# Mutating a minibinder against a VapC ribonuclease

A methionine on a surface strand, next in the chain to an arginine, marks this site on the target, a VapC toxin family PIN domain ribonuclease. Every structure and outcome here is computed, and none comes from measurement.

Target: MILYTDTSALIKRYIGESGSSDVVAWIREADLIGVSIITRAEAGATFSRLHRSGIIDTTTAELLLKEFRLHWPSYMRLRINENLVATAESLAWQYGLRGYDAVHLASAVIWQESLGETVILATYDRQLWGAAALVGLEVLPHQL

Starting 63-residue minibinder: MDFDNPDEAFEFLDWIERNFPPMPRFVRYNRRKVEETGDLEWFERQVRIFLETEGLRESDVFR

This is the structural model for those sequences.
Amino acid sequence: MILYTDTSALIKRYIGESGSSDVVAWIREADLIGVSIITRAEAGATFSRLHRSGIIDTTTAELLLKEFRLHWPSYMRLRINENLVATAESLAWQYGLRGYDAVHLASAVIWQESLGETVILATYDRQLWGAAALVGLEVLPHQL
Amino acid sequence: MDFDNPDEAFEFLDWIERNFPPMPRFVRYNRRKVEETGDLEWFERQVRIFLETEGLRESDVFR
């Protein structure tokens, strides 16, 4: 299984919430795990928001960041170039996606083309999930 | 970066395994694909993605 995760899915590896057991299982079973290079910034922003809002304390936030940083080199951290952002622009226009969702979708599509094998997009964002299904990517979870 | 035969690809994957220990999935996946297909042009594309991901140039790699 070749797995691409957006931030909404990947964060569930670190924050115990609905869907976390599924995400952990998918990551364990994956042959490759791809993310965008921007996922590091998005994850940092997510941990910061949880800490500043009082949902997690400083000790927890530091442990989650440490764990994320430990895993980061093990992800295929897909770069963003001119071709990718041109693709993302088109996808954002066609499917009404936010810029970051369009970057994730473009990353998964381009990576699938490069591999010549099915890439599964894991996301819990409904708009990204719907757009990915419409472009013909396999998506997880199977129902959102 | 060009590979003339599968043994050169395996040598490069060994180099990755030694120098990038957190990437055992990448090494295992690409070794399997080269073993199954012998498709060195495909493998060269995967190497290009790897070098880009790690911020490396071909001159940064020693064989």

The binder meets the target through helices 2 and 3 and the loop before helix 2. Its Y29 lies against target I2, L32 and L115 and hydrogen-bonds to E117, while its R32 pairs with target D31. Each design mutates the incumbent, the best design so far.

## E to D at position 52

Binder E52, in helix 3, rests against target R79 and makes a backbone hydrogen bond with it. Applied to the incumbent, the mutation is predicted to be binding-neutral and is not kept. D52 retains both interactions, so the extra length of glutamate seems unnecessary.

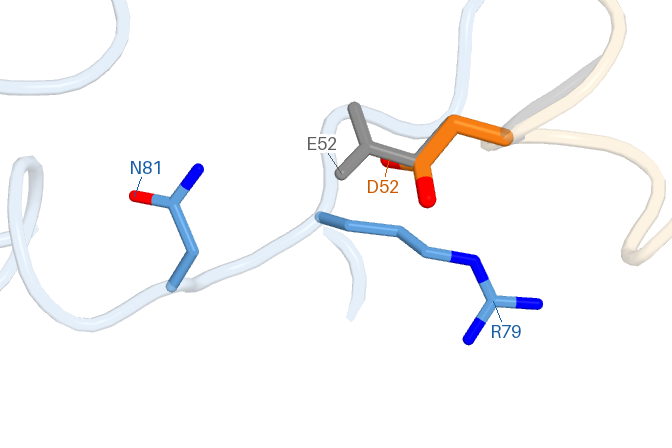
E to D at position 52, with the old side chain gray, the new one orange, and target R79 and N81 blue. Only one of the repeated predictions is pictured each time, with dashes for its possible hydrogen bonds; the text follows the consensus of the predictions, so the two can differ.

## P to E at position 6, I to F at position 49

Binder P6, in helix 1, has no lasting target contact, and I49, in helix 3, grazes target M76, L78 and S114. The prediction: a worse binder, so both mutations are dropped. E6 stays unengaged, while F49 presses against target M76 and L78. The added contact does not explain the loss, and either mutation could be responsible.

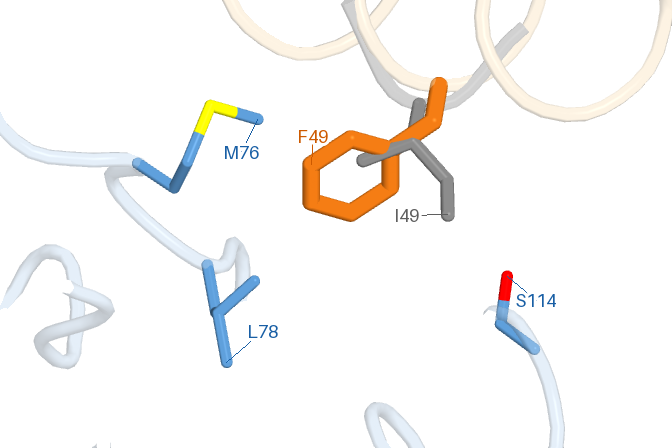
I to F at position 49, with target M76, L78 and S114.

## E to Y at position 52

This mutation replaces the binder's acid beside target R79 with an aromatic ring. It is expected to lower affinity, and the incumbent stands. Y52 keeps the same contacts. Binder Y29 and I49 gain contact with target D31 and S114, respectively, but Y29 loses its hydrogen bond to target E117. Since aspartate is tolerated, a negative charge near R79 may help.

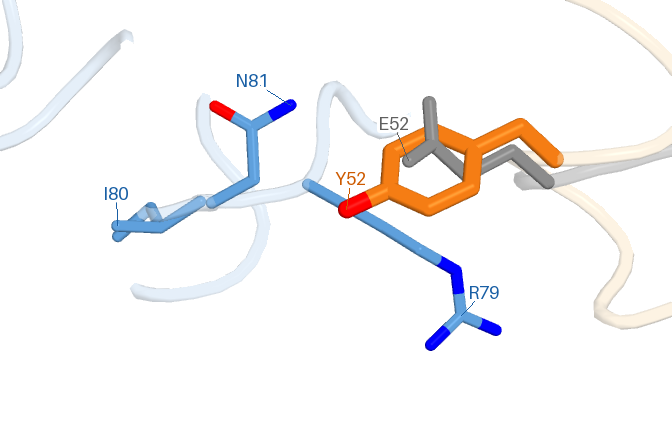
E to Y at position 52, with target R79, I80 and N81.

## R to L at position 25, E to R at position 54

Binder R25, in helix 2, hydrogen-bonds to the target backbone at I27 and A30 and touches I33. Binder E54, in helix 3, forms a salt bridge with target R77. Applied to the incumbent, the pair strongly disfavors predicted binding and is discarded. The binder can no longer be placed reliably. Leucine's side chain cannot hydrogen-bond, and R54 could repel target R77, so both are plausible causes.

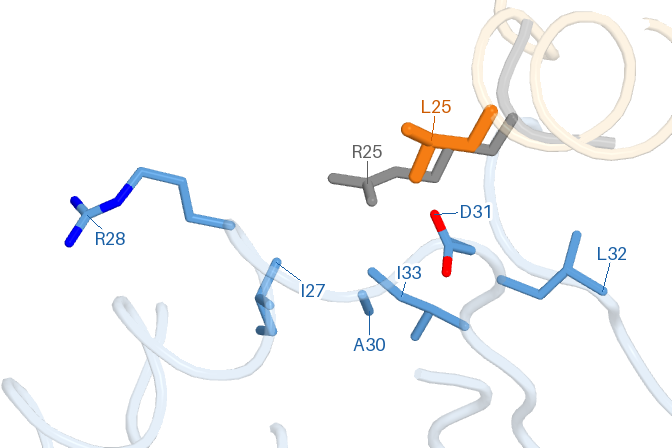
R to L at position 25, with target I27, A30, I33 and their neighbors.

## M to Q at position 23

Binder M23, in the loop before helix 2, only brushes target P73 and M76. The computed result: a better binder, which becomes the incumbent. Q23 hydrogen-bonds to the target backbone at P73 and Y75, and binder P22 gains contact with target S74. The amide probably satisfies exposed backbone groups that methionine cannot.

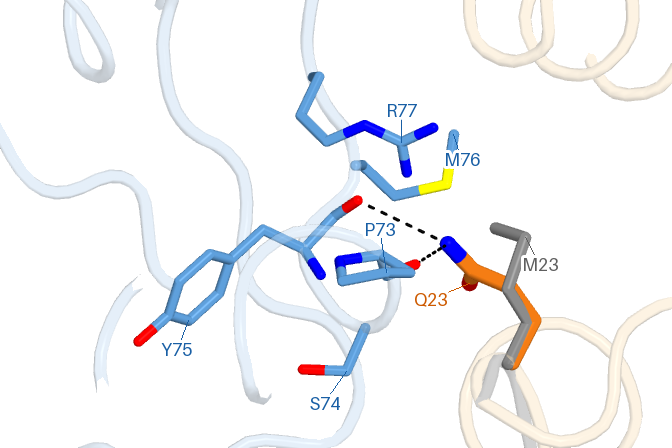
M to Q at position 23, with target P73 through R77.

## G to S at position 55

Binder G55, in the loop after helix 3, has marginal contact with target R79. Serine here is expected to leave affinity intact, and glycine stays. S55 adds a hydrogen bond to R79, which may merely replace one with water.

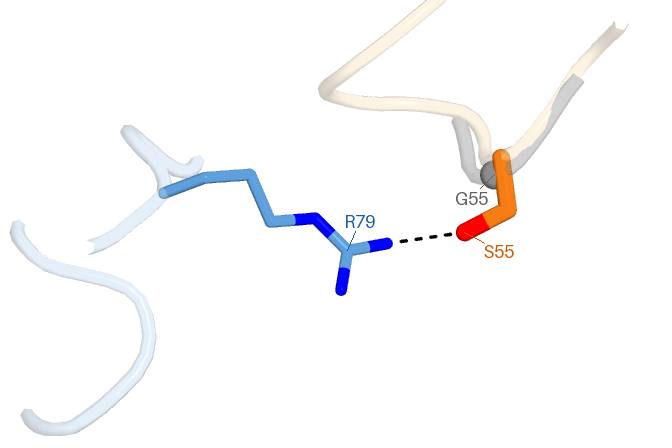
G to S at position 55, with target R79.

## P to M at position 22, R to N at position 25

Binder loop residue P22 sits against target P73 and S74, while R25 bonds to the target backbone at I27 and A30. In the model, the pair disfavors binding and is dropped. M22 touches only P73, and N25 just skims target A30, D31 and L32. Binder Q23 loses its bond to target Y75, and binder W42 its packing against target L115. Asparagine may be too short to replace arginine, though the lost proline could also matter.

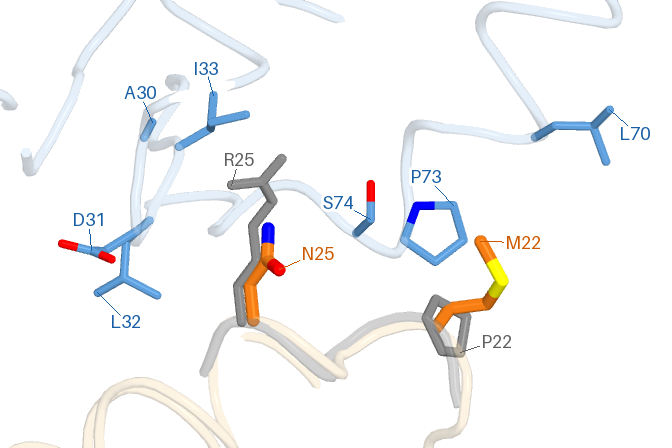
P to M at position 22 and R to N at position 25, with target A30 through I33, P73 and S74.

## Q to K at position 46

Binder Q46, in helix 3, hydrogen-bonds to the backbone of target S114. Lysine here: a far worse predicted binder, not carried forward. K46 touches target L115, bonds to its backbone and forms a salt bridge with target E117. However, binder K33 loses its own bridge to E117, binder W42 switches its hydrogen bond from L115 to E117, and binder Q23 releases target Y75. Lysine seems to compete for partners already in use.

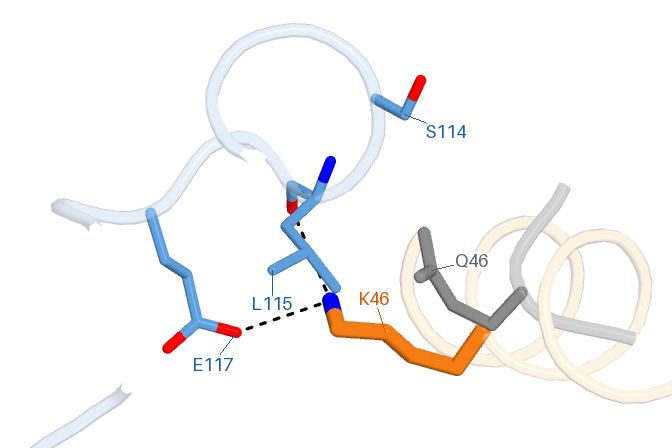
Q to K at position 46, with target S114, L115 and E117.

## F to V at position 50, E to M at position 52

In binder helix 3, F50 makes no persistent target contact, and E52 has its backbone bond with target R79. These mutations are expected to lower affinity sharply and are rejected. M52 keeps the bond and V50 stays unengaged. Binder R45 gains a bond to target S114, but binder P22 and W42 lose their packing against target S74 and L115, respectively. Valine may underfill the binder's core, or the lost charge may matter; this design cannot separate them.

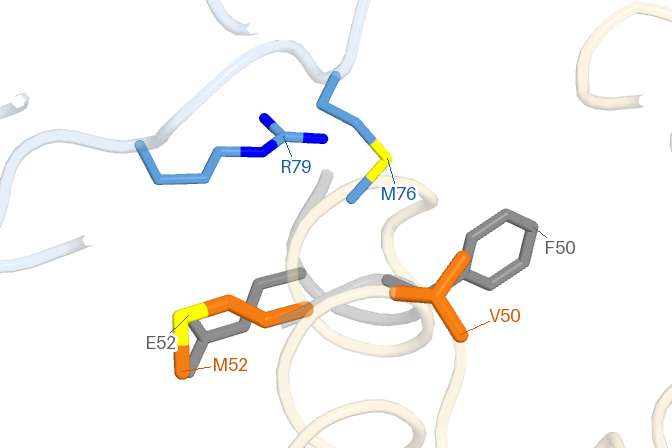
F to V at position 50 and E to M at position 52, with target M76 and R79.

## R to H at position 25, F to W at position 26

In binder helix 2, R25 reaches the target backbone at I27 and A30, and F26 leans on target M76. Applied to the incumbent, the pair heavily disfavors modelled binding and is dropped. W26 contacts target L32 as well as M76, but H25 only grazes D31 and L32, and binder P22, Q23 and W42 all lose interactions. Histidine probably lacks arginine's reach, and tryptophan's bulk may contribute.

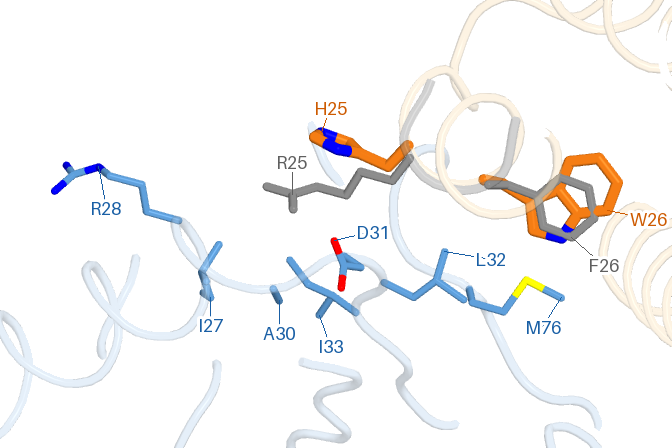
R to H at position 25 and F to W at position 26, with target I27, A30 through I33, and M76.

## T to M at position 53

Binder T53, in helix 3, touches target M76 and R77 and has a backbone hydrogen bond with R79. The prediction: a better binder, and the new incumbent. M53 lies against M76 and R77 without that bond, and binder Y29 adds packing against target E117. A longer, flexible nonpolar side chain probably fits this strand more closely.

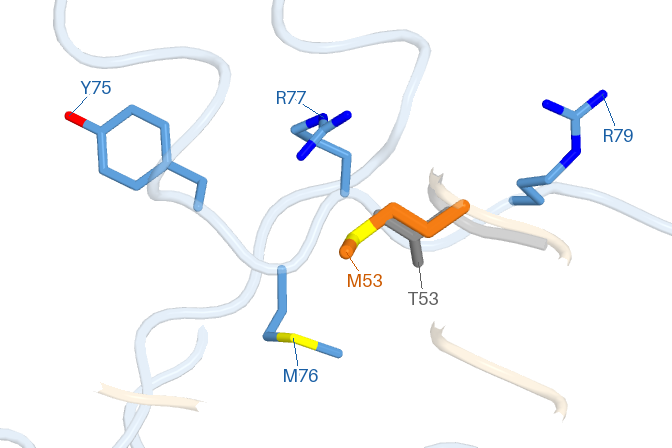
T to M at position 53, with target Y75, M76, R77 and R79.

## E to R at position 11

Binder E11, in helix 1, has no stable contact with the target. Reversing its charge is expected to leave affinity about the same, so the incumbent stands. R11 is equally unengaged, which likely explains the tolerance.

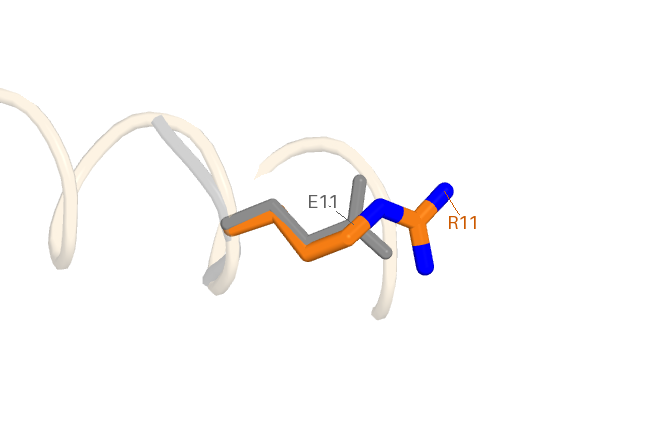
E to R at position 11, with no target residue near enough to draw.

## Q to I at position 23, R to S at position 45

Binder Q23 bonds to the target backbone at P73 and Y75 and touches S74, while R45, in helix 3, brushes target S114. Together the mutations strongly disfavor predicted binding and are discarded. I23 only skims target P73, S74 and M76, and S45 remains marginal. Losing the amide's hydrogen bonds is a likely cause, consistent with glutamine's advantage over methionine, but position 45 may share the cost.

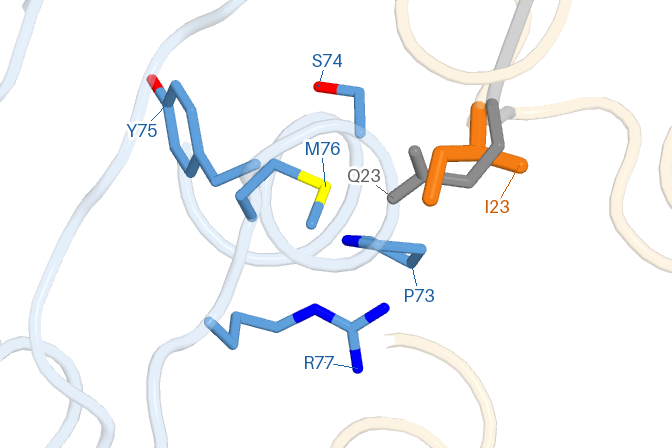
Q to I at position 23, with target P73 through R77.

## E to R at position 54

Binder E54, the salt-bridge partner of target R77, is now mutated alone. The computed result: a far worse binder, so glutamate stays. No dependable bound arrangement emerges. This reversal suffices for a large loss even with binder R25 present, presumably because it turns attraction into repulsion.

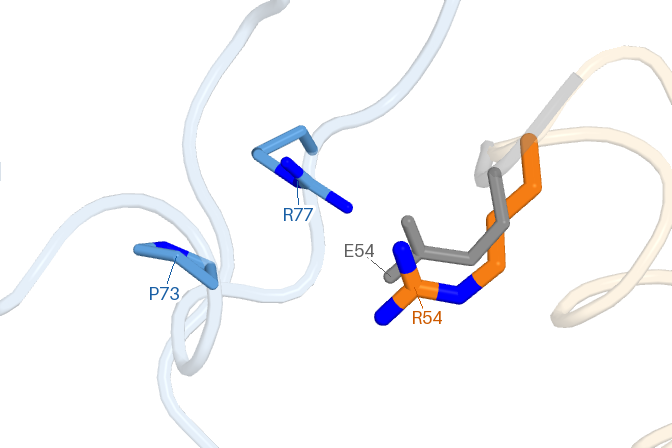
E to R at position 54, with target P73 and R77.

## R to E at position 48, M to N at position 53

In binder helix 3, R48 has no regular target partner, and M53 covers target M76 and R77. The pair is expected to lower affinity greatly and is not kept. N53 trades that packing for a backbone hydrogen bond with R77, E48 stays unengaged, and binder Q23 loses its bond to target Y75. This fits a nonpolar preference at position 53, although the charge reversal could also unsettle the helix.

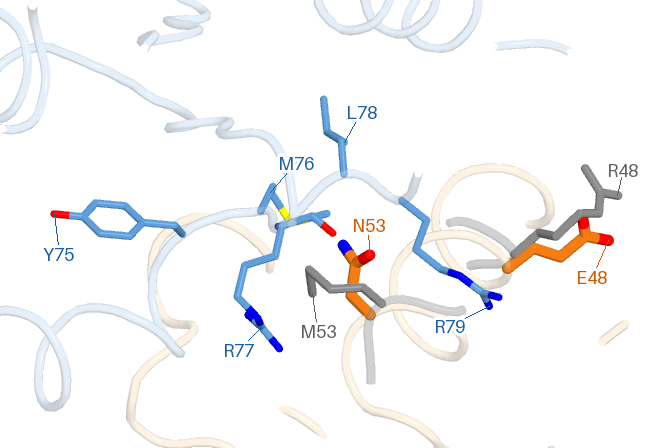
R to E at position 48 and M to N at position 53, with target Y75 through R79.

## W to Y at position 42

Binder W42, in helix 3, rests on target L115 and hydrogen-bonds to its backbone. Applied to the incumbent, tyrosine is binding-neutral in the model and is not adopted. Y42 touches target L115 and E117 and bonds to E117, while binder R45 picks up the L115 backbone. Contacts also shift around binder F26 and Y29, and the gains and losses apparently balance.

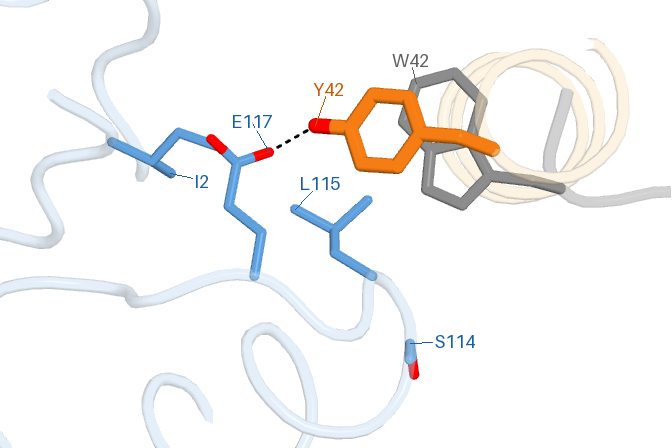
W to Y at position 42, with target I2, S114, L115 and E117.

## I to V at position 16, P to D at position 24

Neither binder I16, in helix 1, nor P24, at the start of helix 2, consistently touches the target. The prediction: a better binder, and both mutations are kept. V16 and D24 also lack steady contacts, so the interface does not explain the gain. Aspartate often stabilizes the start of a helix, but neither mutation is tested alone.

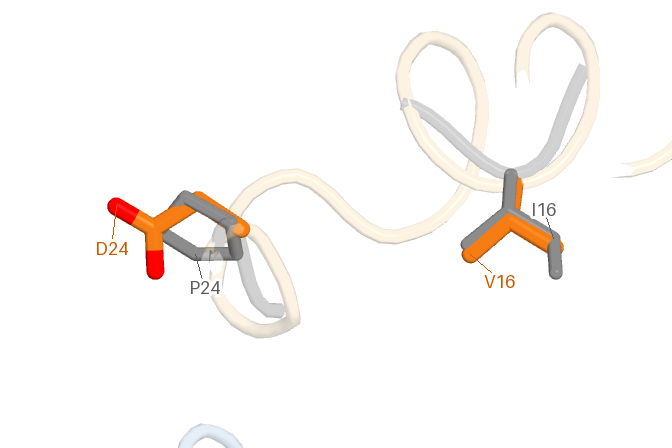
I to V at position 16 and P to D at position 24, with no target residue near enough to draw.

## The resulting design and the target's preferences

The best design carries I to V at position 16, M to Q at position 23, P to D at position 24 and T to M at position 53. It is predicted to bind far better than the start, with a confidently modelled interface.

Final sequence: MDFDNPDEAFEFLDWVERNFPPQDRFVRYNRRKVEETGDLEWFERQVRIFLEMEGLRESDVFR

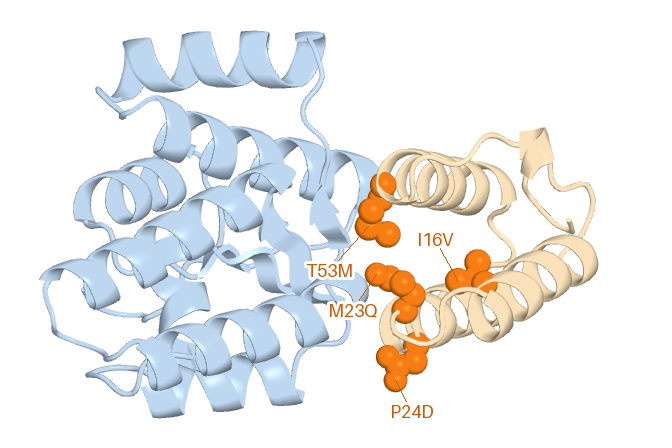
The final complex, with the target pale blue, the binder pale orange and the side chains that differ from the start as orange spheres.

The predictions favor a binder that covers the target's nonpolar patches and hydrogen-bonds to its exposed backbone. Binder F26 and M53 cover target M76, while binder Y29 and an aromatic at position 42, tryptophan or tyrosine, cover the region around target L115. The backbone bonds call for long polar side chains: binder Q23 for target P73 and Y75, R25 for target I27 and A30, and R45 and Q46 for target S114. Charges should be complementary, with binder E54 facing target R77, binder R32 facing target D31, and probably an acid at position 52 beside target R79.

The predictions argue against arginine at binder position 54, lysine at 46 and tyrosine at 52. Shorter residues at 25, isoleucine at 23 and asparagine at 53 also look unfavorable, though each appears only in paired mutations. Added contacts alone do not ensure better predicted binding, especially when they displace existing ones.